The target is a DUF721 domain-containing protein from Inhella.

Target sequence: MSGPRYLHRPLRPTVPAAVPVSQALQAHAGLVHLTQMAQAAQARLTTVKKGLPVSMHGSLVAGAVDEEGWTLLVTSAAAAAKLRQFQPQLQALLQARFGPGLLRIKRTV

Starting nanobody, numbered sequentially along the chain: EVQLVESGGGLVQAGESLRLSCAASGSIANAQYIGWYRQPPGKQREGVAAIDKDGKPSYAESVKGRFAISKANAKNTVYLQMNSLRPEDTAVYYCKVILDDDRYWGQGTQVTVSS

Predicted starting complex, target first:
Amino acid sequence: MSGPRYLHRPLRPTVPAAVPVSQALQAHAGLVHLTQMAQAAQARLTTVKKGLPVSMHGSLVAGAVDEEGWTLLVTSAAAAAKLRQFQPQLQALLQARFGPGLLRIKRTV
Amino acid sequence: EVQLVESGGGLVQAGESLRLSCAASGSIANAQYIGWYRQPPGKQREGVAAIDKDGKPSYAESVKGRFAISKANAKNTVYLQMNSLRPEDTAVYYCKVILDDDRYWGQGTQVTVSS
């Protein structure tokens, strides 16, 4: 058990071994990172929906946000084809809010 | 295969300008993406400016109005004009090109802005 934080209760044989502080910090950092990625993906999806008819909103799933831009996942081939016609306007909306990047449109399955 | 070499970095005072160049060893006329990125000390690399396949530029909010990206296809070179530089612009600047779905990076050039 490293660091100044000690449990008041003594460690017992049935208590799981203490996790090293560095391992616990890595696990917490991983959870924070995942949450930030999910929030970023949702913000991009929300912005994309502003540029689309409501009828198209249900076929969209937030995809990855990375250094090159944004992925929008689409649940059907018909929706993907229609969405590609909006790609320039949607990319411009995302760029106006989030800076440089490409909008990639991919099917889920 | 395309190689990218950045140049034009250096030490400047706040408020001054620099022009970065990214020379490509082959044609970038049909690039799907051309971008400048920067990595500030102790921070993650972030996008600064980009040109899409239609030649339309886009910028990070922190640099809009101060930076301008361009390309000269005849010279196979990408530029980043950086005006009104601030200490927070201090970073290693990298160029990136996507051509035929392959990604190419430069090695980076250091920009340091002192107050």
């Amino acid at each position: 058990m490293s660091g100044p934080r000690y449990l008041h209760r003594p460690l017992r044989p049935t208590v799981p071994a203490a996790v090293p502080v560095s391992q616990a910090l890595q696990a917490h950092a991983g959870l924070v990172h995942l949450t930030q990625m999910a929030q970023a993906a949702q913000a991009r999806l929300t912005t994309v929906k502003k540029g689309l008819p409501v009828s198209m909103h249900g076929s969209l799933v937030a995809g990855a946000v990375d250094e090159e831009g944004w992925t929008l996942l689409v649940t059907s081939a018909a929706a993907a084809a229609k969405l590609r016609q909006f790609q320039p306007q949607l990319q411009a909306l995302l760029q106006a809010r989030f800076g440089p990047g490409l909008l990639r449109i991919k099917r889920t399955v | 295969e395309v190689q990218l070499v950045e140049s034009g970095g250096g030490l400047v005072q706040a408020g001054e300008s620099l022009r970065l160049s990214c020379a490509a060893s082959g044609s970038i006329a049909n690039a799907q993406y051309i971008g400048w990125y920067r990595q500030p000390p102790g921070k993650q690399r972030e996008g600064v400016a980009a040109i899409d396949k239609d030649g339309k530029p886009s910028y990070a909010e922190s640099v809009k109005g101060r930076f301008a990206i361009s390309k000269a296809n005849a010279k196979n070179t990408v530029y980043l004009q950086m005006n009104s530089l601030r200490p927070e612009d201090t970073a290693v600047y990298y160029c990136k090109v996507i051509l035929d779905d392959d990604r190419y990076w430069g090695q980076g050039t250091q920009v340091t802005v002192s107050s």

All structures and binding outcomes here are computer predictions rather than measurements.

The first step, Asp52Phe in the binder's CDR2, is predicted to be damaging. Asp52 hydrogen-bonds to Gln91 on a target helix, whereas phenylalanine offers a bulky ring with no polar group to answer the glutamine's amide. The mutant cannot be placed on the target with confidence, so its contacts are unknown, but losing that bond is a plausible cause. The starting sequence remains the working design.

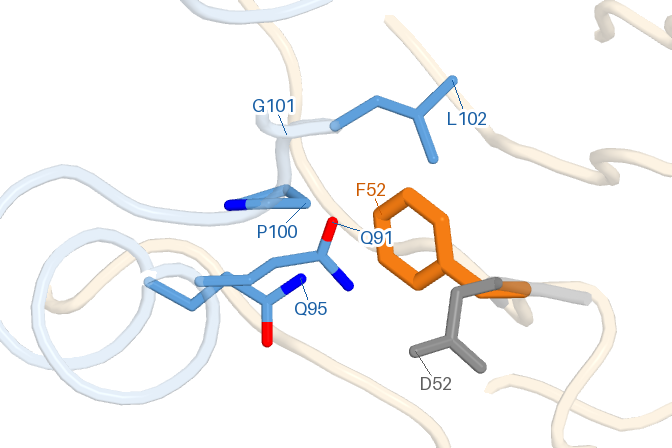
Asp52Phe near target Gln91, Gln95 and Leu102, with the old side chain in gray, the new one in orange and target residues in blue. The close-ups each come from a single predicted structure, whose polar contacts are dashed; the description keeps to bonds found in a majority of the models.

Asp102Leu, in CDR3, is predicted to be tolerated, leaving the design about where it was. The binder's Asp102 has no lasting contact with the target, so trading its charge for a hydrophobic group probably costs little. The mutant's binding position is uncertain, however, and with no gain the aspartate stays.

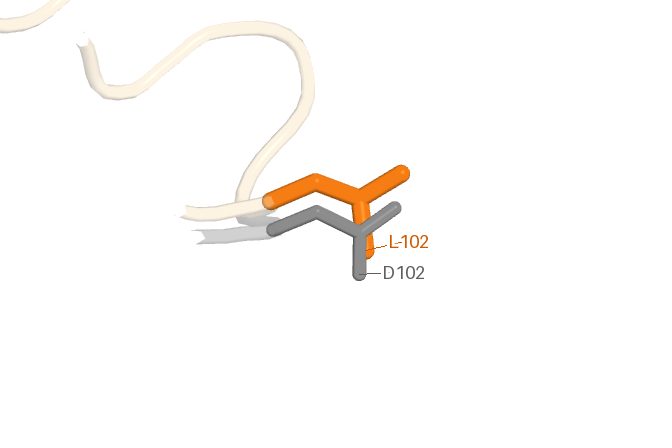
Asp102Leu on the binder, with no target residue near enough to draw.

At the neighboring CDR3 position, Arg103Pro is predicted to be damaging. The arginine lies against Glu68 in a target loop and forms a salt bridge with it. Proline has neither the reach nor the charge to do so, and it also constrains the backbone. Any of these could explain the result, as no reliable complex emerges for the mutant.

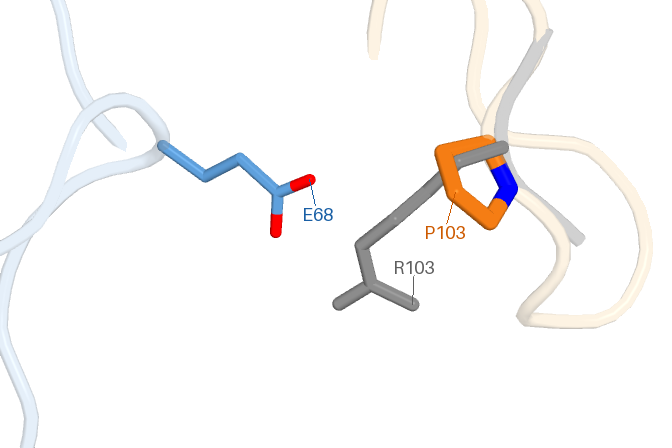
Arg103Pro near target Glu68, with the variant overlaid on the earlier design's pose.

The next step makes Ser58Gln in CDR2, and the prediction is that it is damaging. The small serine nestles against the target's helical Gln95 and the loop residue Pro100. Glutamine is still polar but considerably longer, and it may not fit where the two surfaces come so close. The modelled arrangement is too uncertain to confirm a clash.

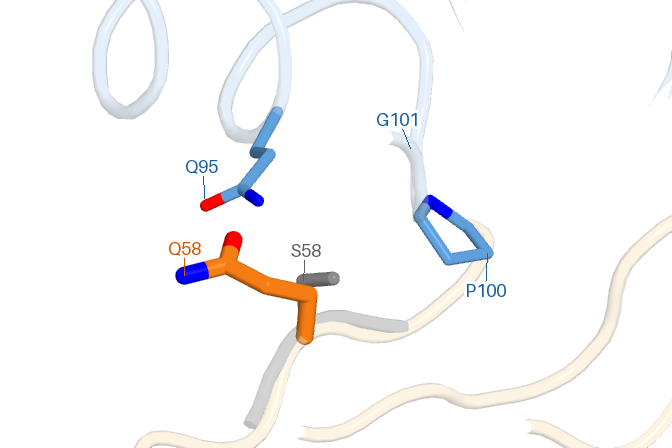
Ser58Gln near target Gln95, Pro100 and Gly101, with the variant overlaid on the earlier design's pose.

Tyr59Val/Lys96Arg, pairing a CDR2 mutation with one in CDR3, is predicted to be damaging. Tyr59 only grazes target Gly99 and Pro100, while Lys96 rests against target Glu68 and forms a salt bridge to it. Arginine keeps the positive charge but presents it on a larger, flatter group, and valine removes the aromatic ring. With no dependable structure and both mutations arriving together, the loss cannot be assigned to either.

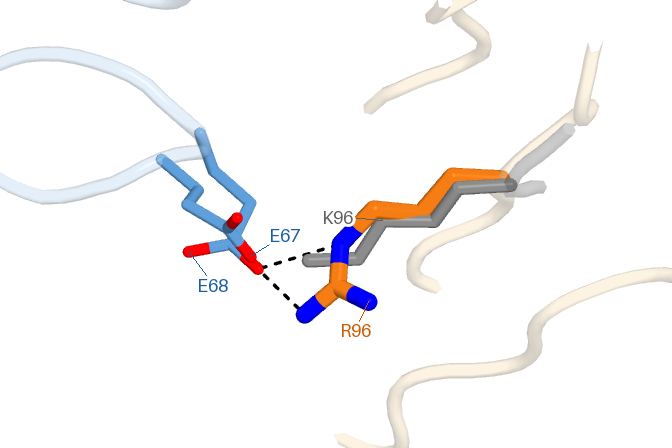
Lys96Arg, one mutation of the pair, near target Glu67 and Glu68.

Arg103Ala is predicted to be damaging. Alanine gives up the arginine's salt bridge and close contact with target Glu68, and the mutant finds no convincing placement. Because alanine lacks proline's backbone restrictions, the two results together suggest that the missing side chain is enough to explain the loss.

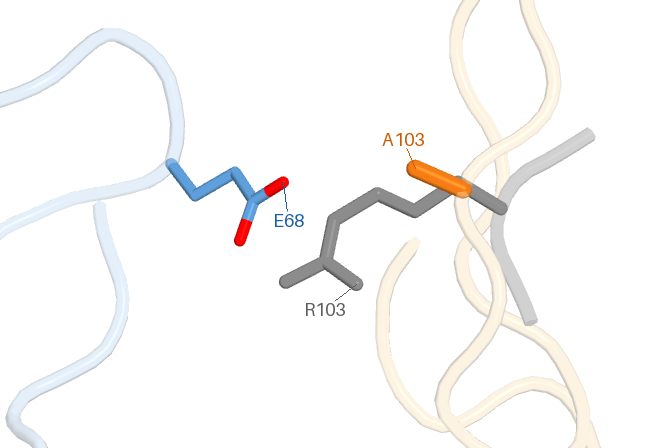
Arg103Ala on the binder, near target Glu68.

Within CDR2, the combination Asp52Glu/Tyr59Asp is predicted to be damaging. Glutamate keeps the carboxylate with which Asp52 bonds to target Gln91, but carries it one carbon farther out, which could spoil the geometry. Aspartate at binder position 59 puts a charge where tyrosine brushed the uncharged target residues Gly99 and Pro100. The complex is poorly defined, and either mutation could be responsible.

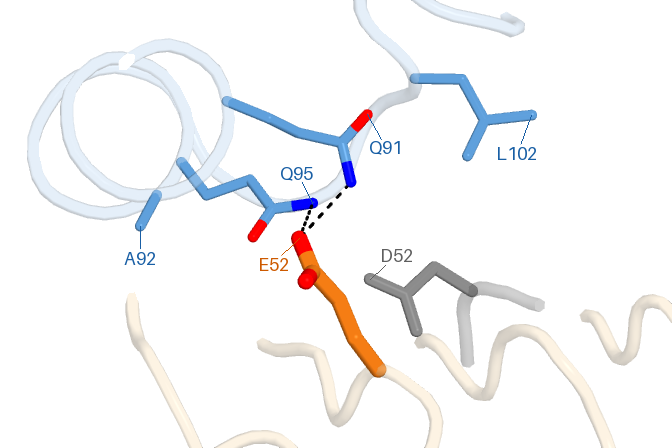
Asp52Glu, one mutation of the pair, near target Gln91, Ala92, Gln95 and Leu102.

The prediction for Arg103Thr is that it is damaging. Threonine can donate a hydrogen bond, but it is short and neutral, a poor substitute for an arginine reaching to target Glu68. Its own contacts cannot be established. The three replacements at this position all suggest that length, positive charge or both are useful there, and the working design keeps Arg103.

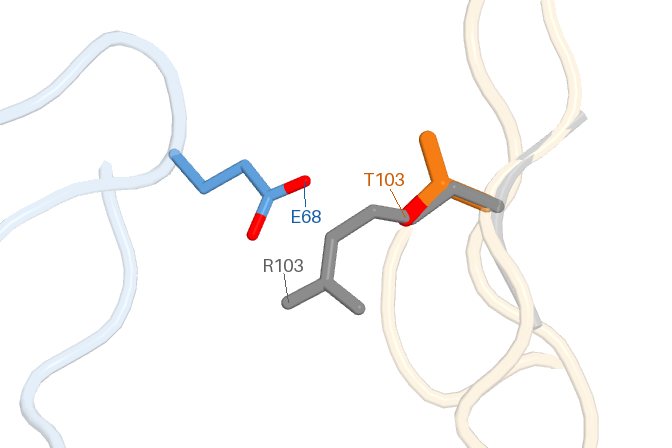
Arg103Thr near target Glu68, with the variant overlaid on the earlier design's pose.

On its own, Tyr59Gly is predicted to be damaging. The tyrosine's faint contact with target Gly99 and Pro100 hardly accounts for this, and the mutant yields no trustworthy complex. One possibility is that the ring supports the binder's own structure at the end of CDR2, while glycine removes that support and loosens the backbone.

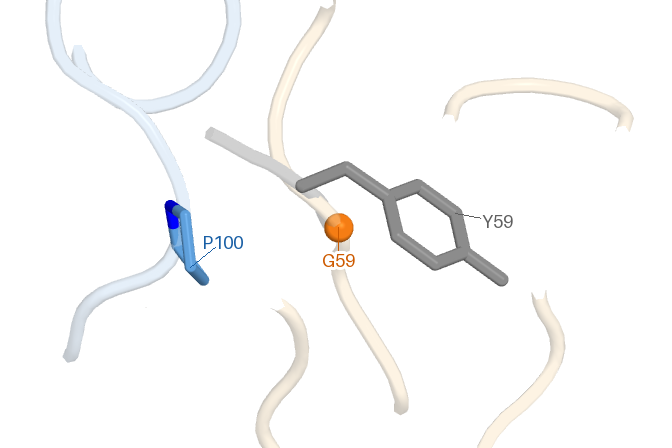
Tyr59Gly on the binder, near target Pro100.

Ser58Asp/Lys96Glu is predicted to be damaging. Aspartate brings a charge and extra bulk to the spot where serine meets target Gln95 and Pro100. Glutamate replaces the lysine paired with target Glu68, so an attraction would be expected to become a repulsion. The charge reversal is an obvious suspect, but the mutations are not separated and the mutant's placement is unresolved. The working design is still the starting sequence.

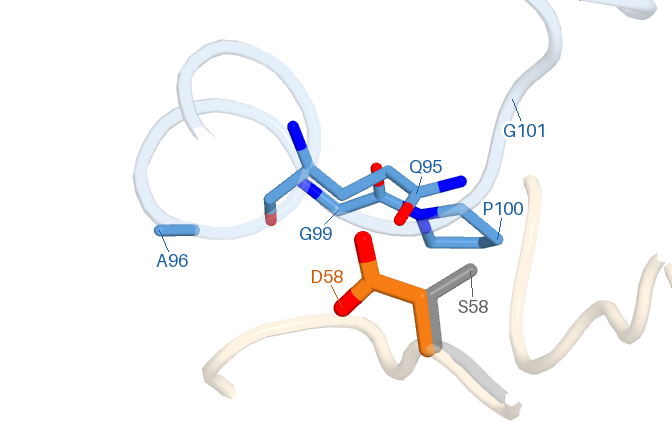
Ser58Asp near target Gln95, Ala96 and Pro100, with the variant overlaid on the earlier design's pose.

Asp54Ser, in CDR2, is predicted to be strongly advantageous. Neither the aspartate nor the serine makes a steady contact with the target, so direct contacts do not explain the gain. Removing a negative charge close to the binder's Asp52 might help the loop settle into a suitable shape, though this is conjecture. Ser54 is carried forward, and this mutant becomes the working design.

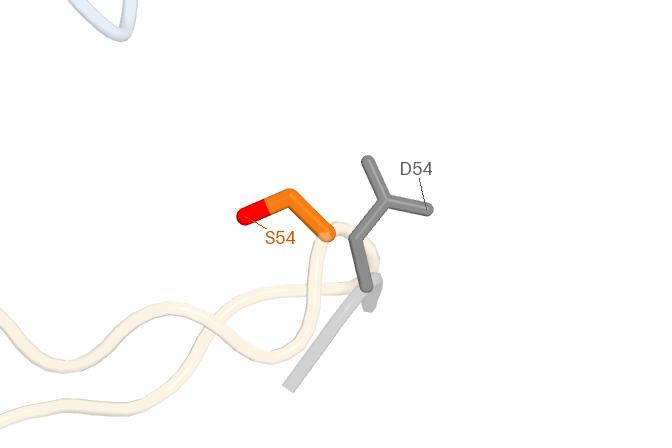
Asp54Ser, with the old binder overlaid on the new pose and no target residue near enough to draw.

Against that new working design, Ile98Thr in CDR3 is predicted to be severely damaging. Ile98 now makes only glancing contact with target Glu68 and with Leu102, which lies on a target strand. Threonine retains the branched shape but is smaller and more polar. Such light contacts do not readily explain so large a loss, and the mutant has no well-defined binding position, so isoleucine stays.

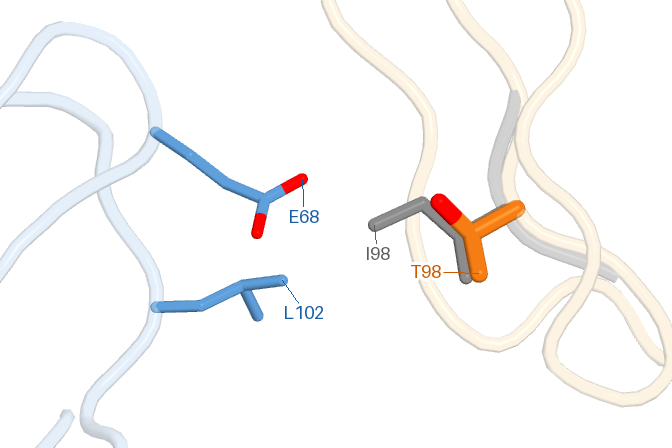
Ile98Thr near target Glu68 and Leu102, with the variant overlaid on the earlier design's pose.

The step combining Ala50Tyr in CDR2 with Lys96Met in CDR3 is predicted to be very damaging. Ala50 sits against target Pro100, where a tyrosine ring may be too large. Methionine resembles lysine in shape but has no charge to sustain the salt bridge with target Glu68. Crowding, the lost charge or both could be at fault, and no reliable structure distinguishes them.

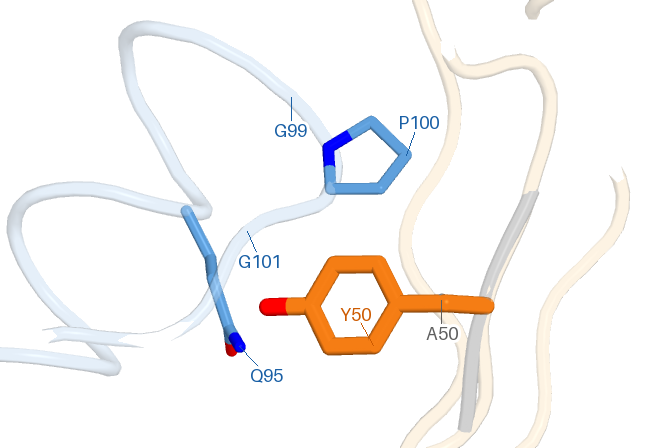
Ala50Tyr near target Gln95, Gly99, Pro100 and Gly101, with the variant overlaid on the earlier design's pose.

Tyr59His is predicted to be highly damaging. Histidine preserves an aromatic ring, though a smaller and more polar one, and the mutant cannot be docked with any certainty. Tyr59 still only skims target Gly99 and Pro100, so the contacts again say little. Together with the glycine result, this suggests an indirect role that needs more than just any ring.

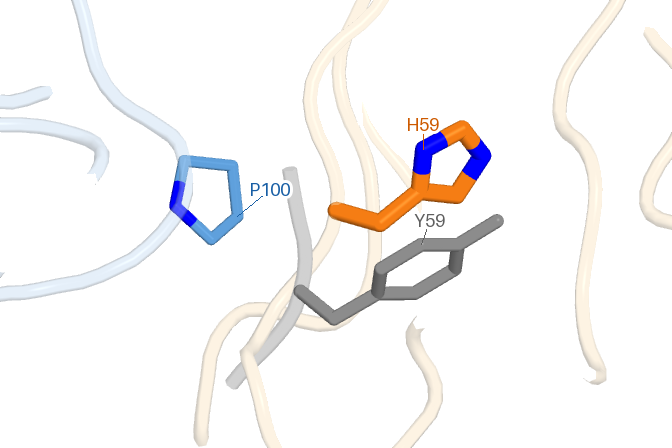
Tyr59His on the binder, near target Pro100.

In CDR1, Tyr33Arg is predicted to be severely damaging. In the working design, Tyr33 lies against target Gly101 and Leu102 and hydrogen-bonds to the backbone of Gly101. Arginine can also donate hydrogen bonds, but its flexible, charged side chain is probably a poor partner for this largely nonpolar patch. No credible complex is obtained for the mutant.

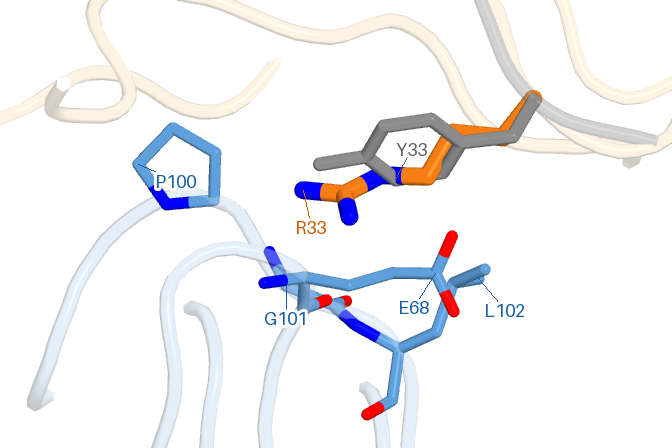
Tyr33Arg near target Glu68, Gly101 and Leu102, with the variant overlaid on the earlier design's pose.

For Tyr33Pro, the predicted effect is also very damaging. Proline is nonpolar, but its ring folds back onto the backbone and may not extend to target Gly101 and Leu102 as tyrosine does. It could also distort the end of CDR1. Both explanations are inferences, since the mutant's position on the target is undetermined.

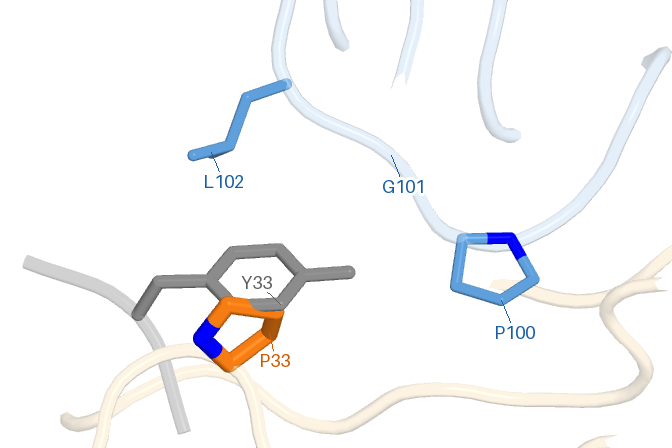
Tyr33Pro on the binder, near target Pro100, Gly101 and Leu102.

Tyr33Leu/Ile98Thr is predicted to be advantageous. Leu33 gives up the hydrogen bond to the backbone of target Gly101 but keeps close contact with both Gly101 and Leu102, a natural fit for a hydrophobic side chain. Where Ile98 made only light contact, Thr98 settles against target Glu68 and Leu102 and hydrogen-bonds to Glu68. Elsewhere on the binder, Gln32 gains contact with target Leu102, Arg103 regains it with Glu68, and framework Trp105 meets Glu67.

Ile98Thr alone was severely damaging in the same background, so its effect depends on binder position 33. Perhaps the smaller leucine lets the surfaces close enough for the threonine to reach its partner. Tyr33Leu is not tested alone, so the benefit belongs to the pair, and both mutations join Ser54 in the working design.

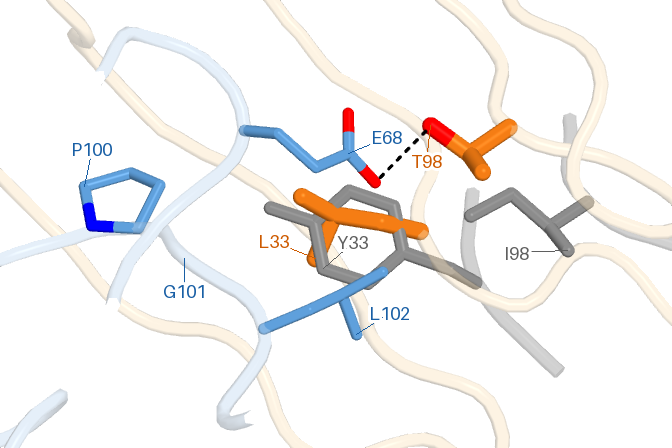
Tyr33Leu/Ile98Thr near target Glu68, Pro100, Gly101 and Leu102.

Back in CDR2, Lys56Asn is predicted to be advantageous. The long, flexible lysine has no persistent partner on the target, whereas asparagine forms a hydrogen bond to Gln95. Amide side chains pair well because each can both donate and accept, and this added link to the target helix probably explains the gain. Asn56 is kept in the working design.

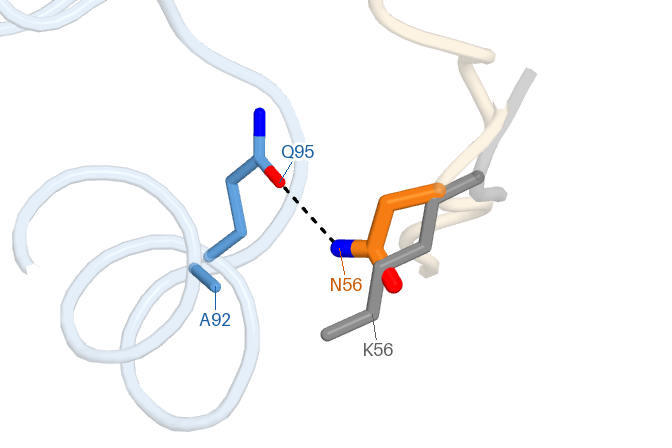
Lys56Asn on the binder, near target Ala92 and Gln95.

Leu33Tyr, which restores the original CDR1 residue, is predicted to be severely damaging. Leucine fits against target Gly101 and Leu102, but with tyrosine back the complex is no longer confidently modelled. This echoes the earlier Ile98Thr step: both designs that combine Tyr33 with Thr98 fare very poorly. Tyrosine is workable alongside Ile98, but its larger ring seems incompatible with the arrangement that Thr98 needs. Leu33 is retained.

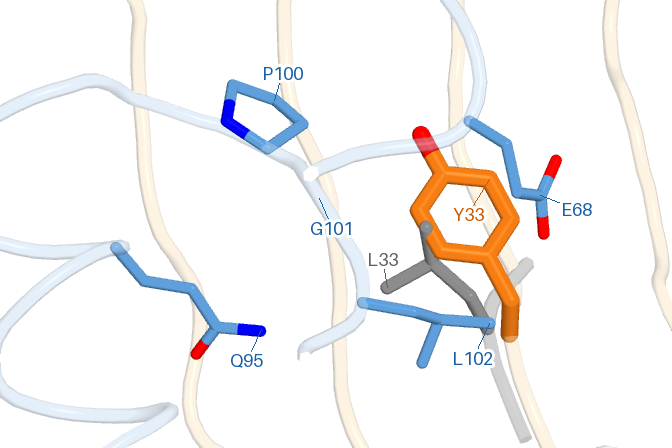
Leu33Tyr near target Glu68, Pro100, Gly101 and Leu102, with the variant overlaid on the earlier design's pose.

The best design overall carries Tyr33Leu/Asp54Ser/Lys56Asn/Ile98Thr. It is predicted to bind far better than the starting nanobody, with moderate confidence in the modelled interface.

Final sequence: EVQLVESGGGLVQAGESLRLSCAASGSIANAQLIGWYRQPPGKQREGVAAIDKSGNPSYAESVKGRFAISKANAKNTVYLQMNSLRPEDTAVYYCKVTLDDDRYWGQGTQVTVSS

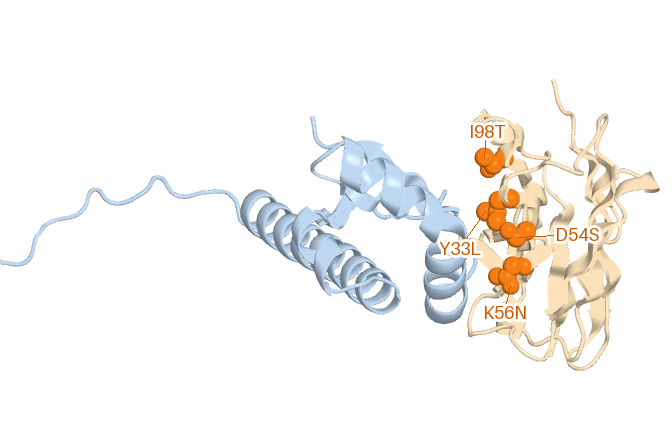
The whole final complex, with the target in pale blue, the binder in pale orange and the side chains that differ from the start as orange spheres.

At the target's acidic loop, the predictions favor positive charges and hydrogen-bond donors. Target Glu67 forms a salt bridge with the binder's framework Arg45 and is flanked by the aromatic Tyr37 and Trp105. Target Glu68 takes a salt bridge from binder Lys96, a hydrogen bond from Thr98 and close contact from Arg103. Short, neutral replacements for Arg103 are disfavored, as is every design that alters Lys96, although that lysine is never changed alone.

Along the target helix, compact polar side chains are favored. Binder Asp52 bonds to target Gln91 and Gln95, Asn56 also bonds to Gln95, and Ser58 sits against it, while framework Lys64 reaches the backbone of target Ala96. A bulky hydrophobic residue at binder position 52 or a longer side chain at 58 is best avoided. Away from close contact, the predictions prefer Ser54 and Tyr59 in the binder, for reasons the interface does not reveal.

Over target Pro100, Gly101 and Leu102, the predictions favor a snug, mostly nonpolar fit, with binder Ala50 against the proline, Leu33 against the glycine and leucine, and Gln32 and Thr98 also meeting the leucine. Arginine and proline are disfavored at binder position 33, and that position is best chosen together with position 98: threonine there is favored alongside Leu33 and strongly disfavored alongside Tyr33.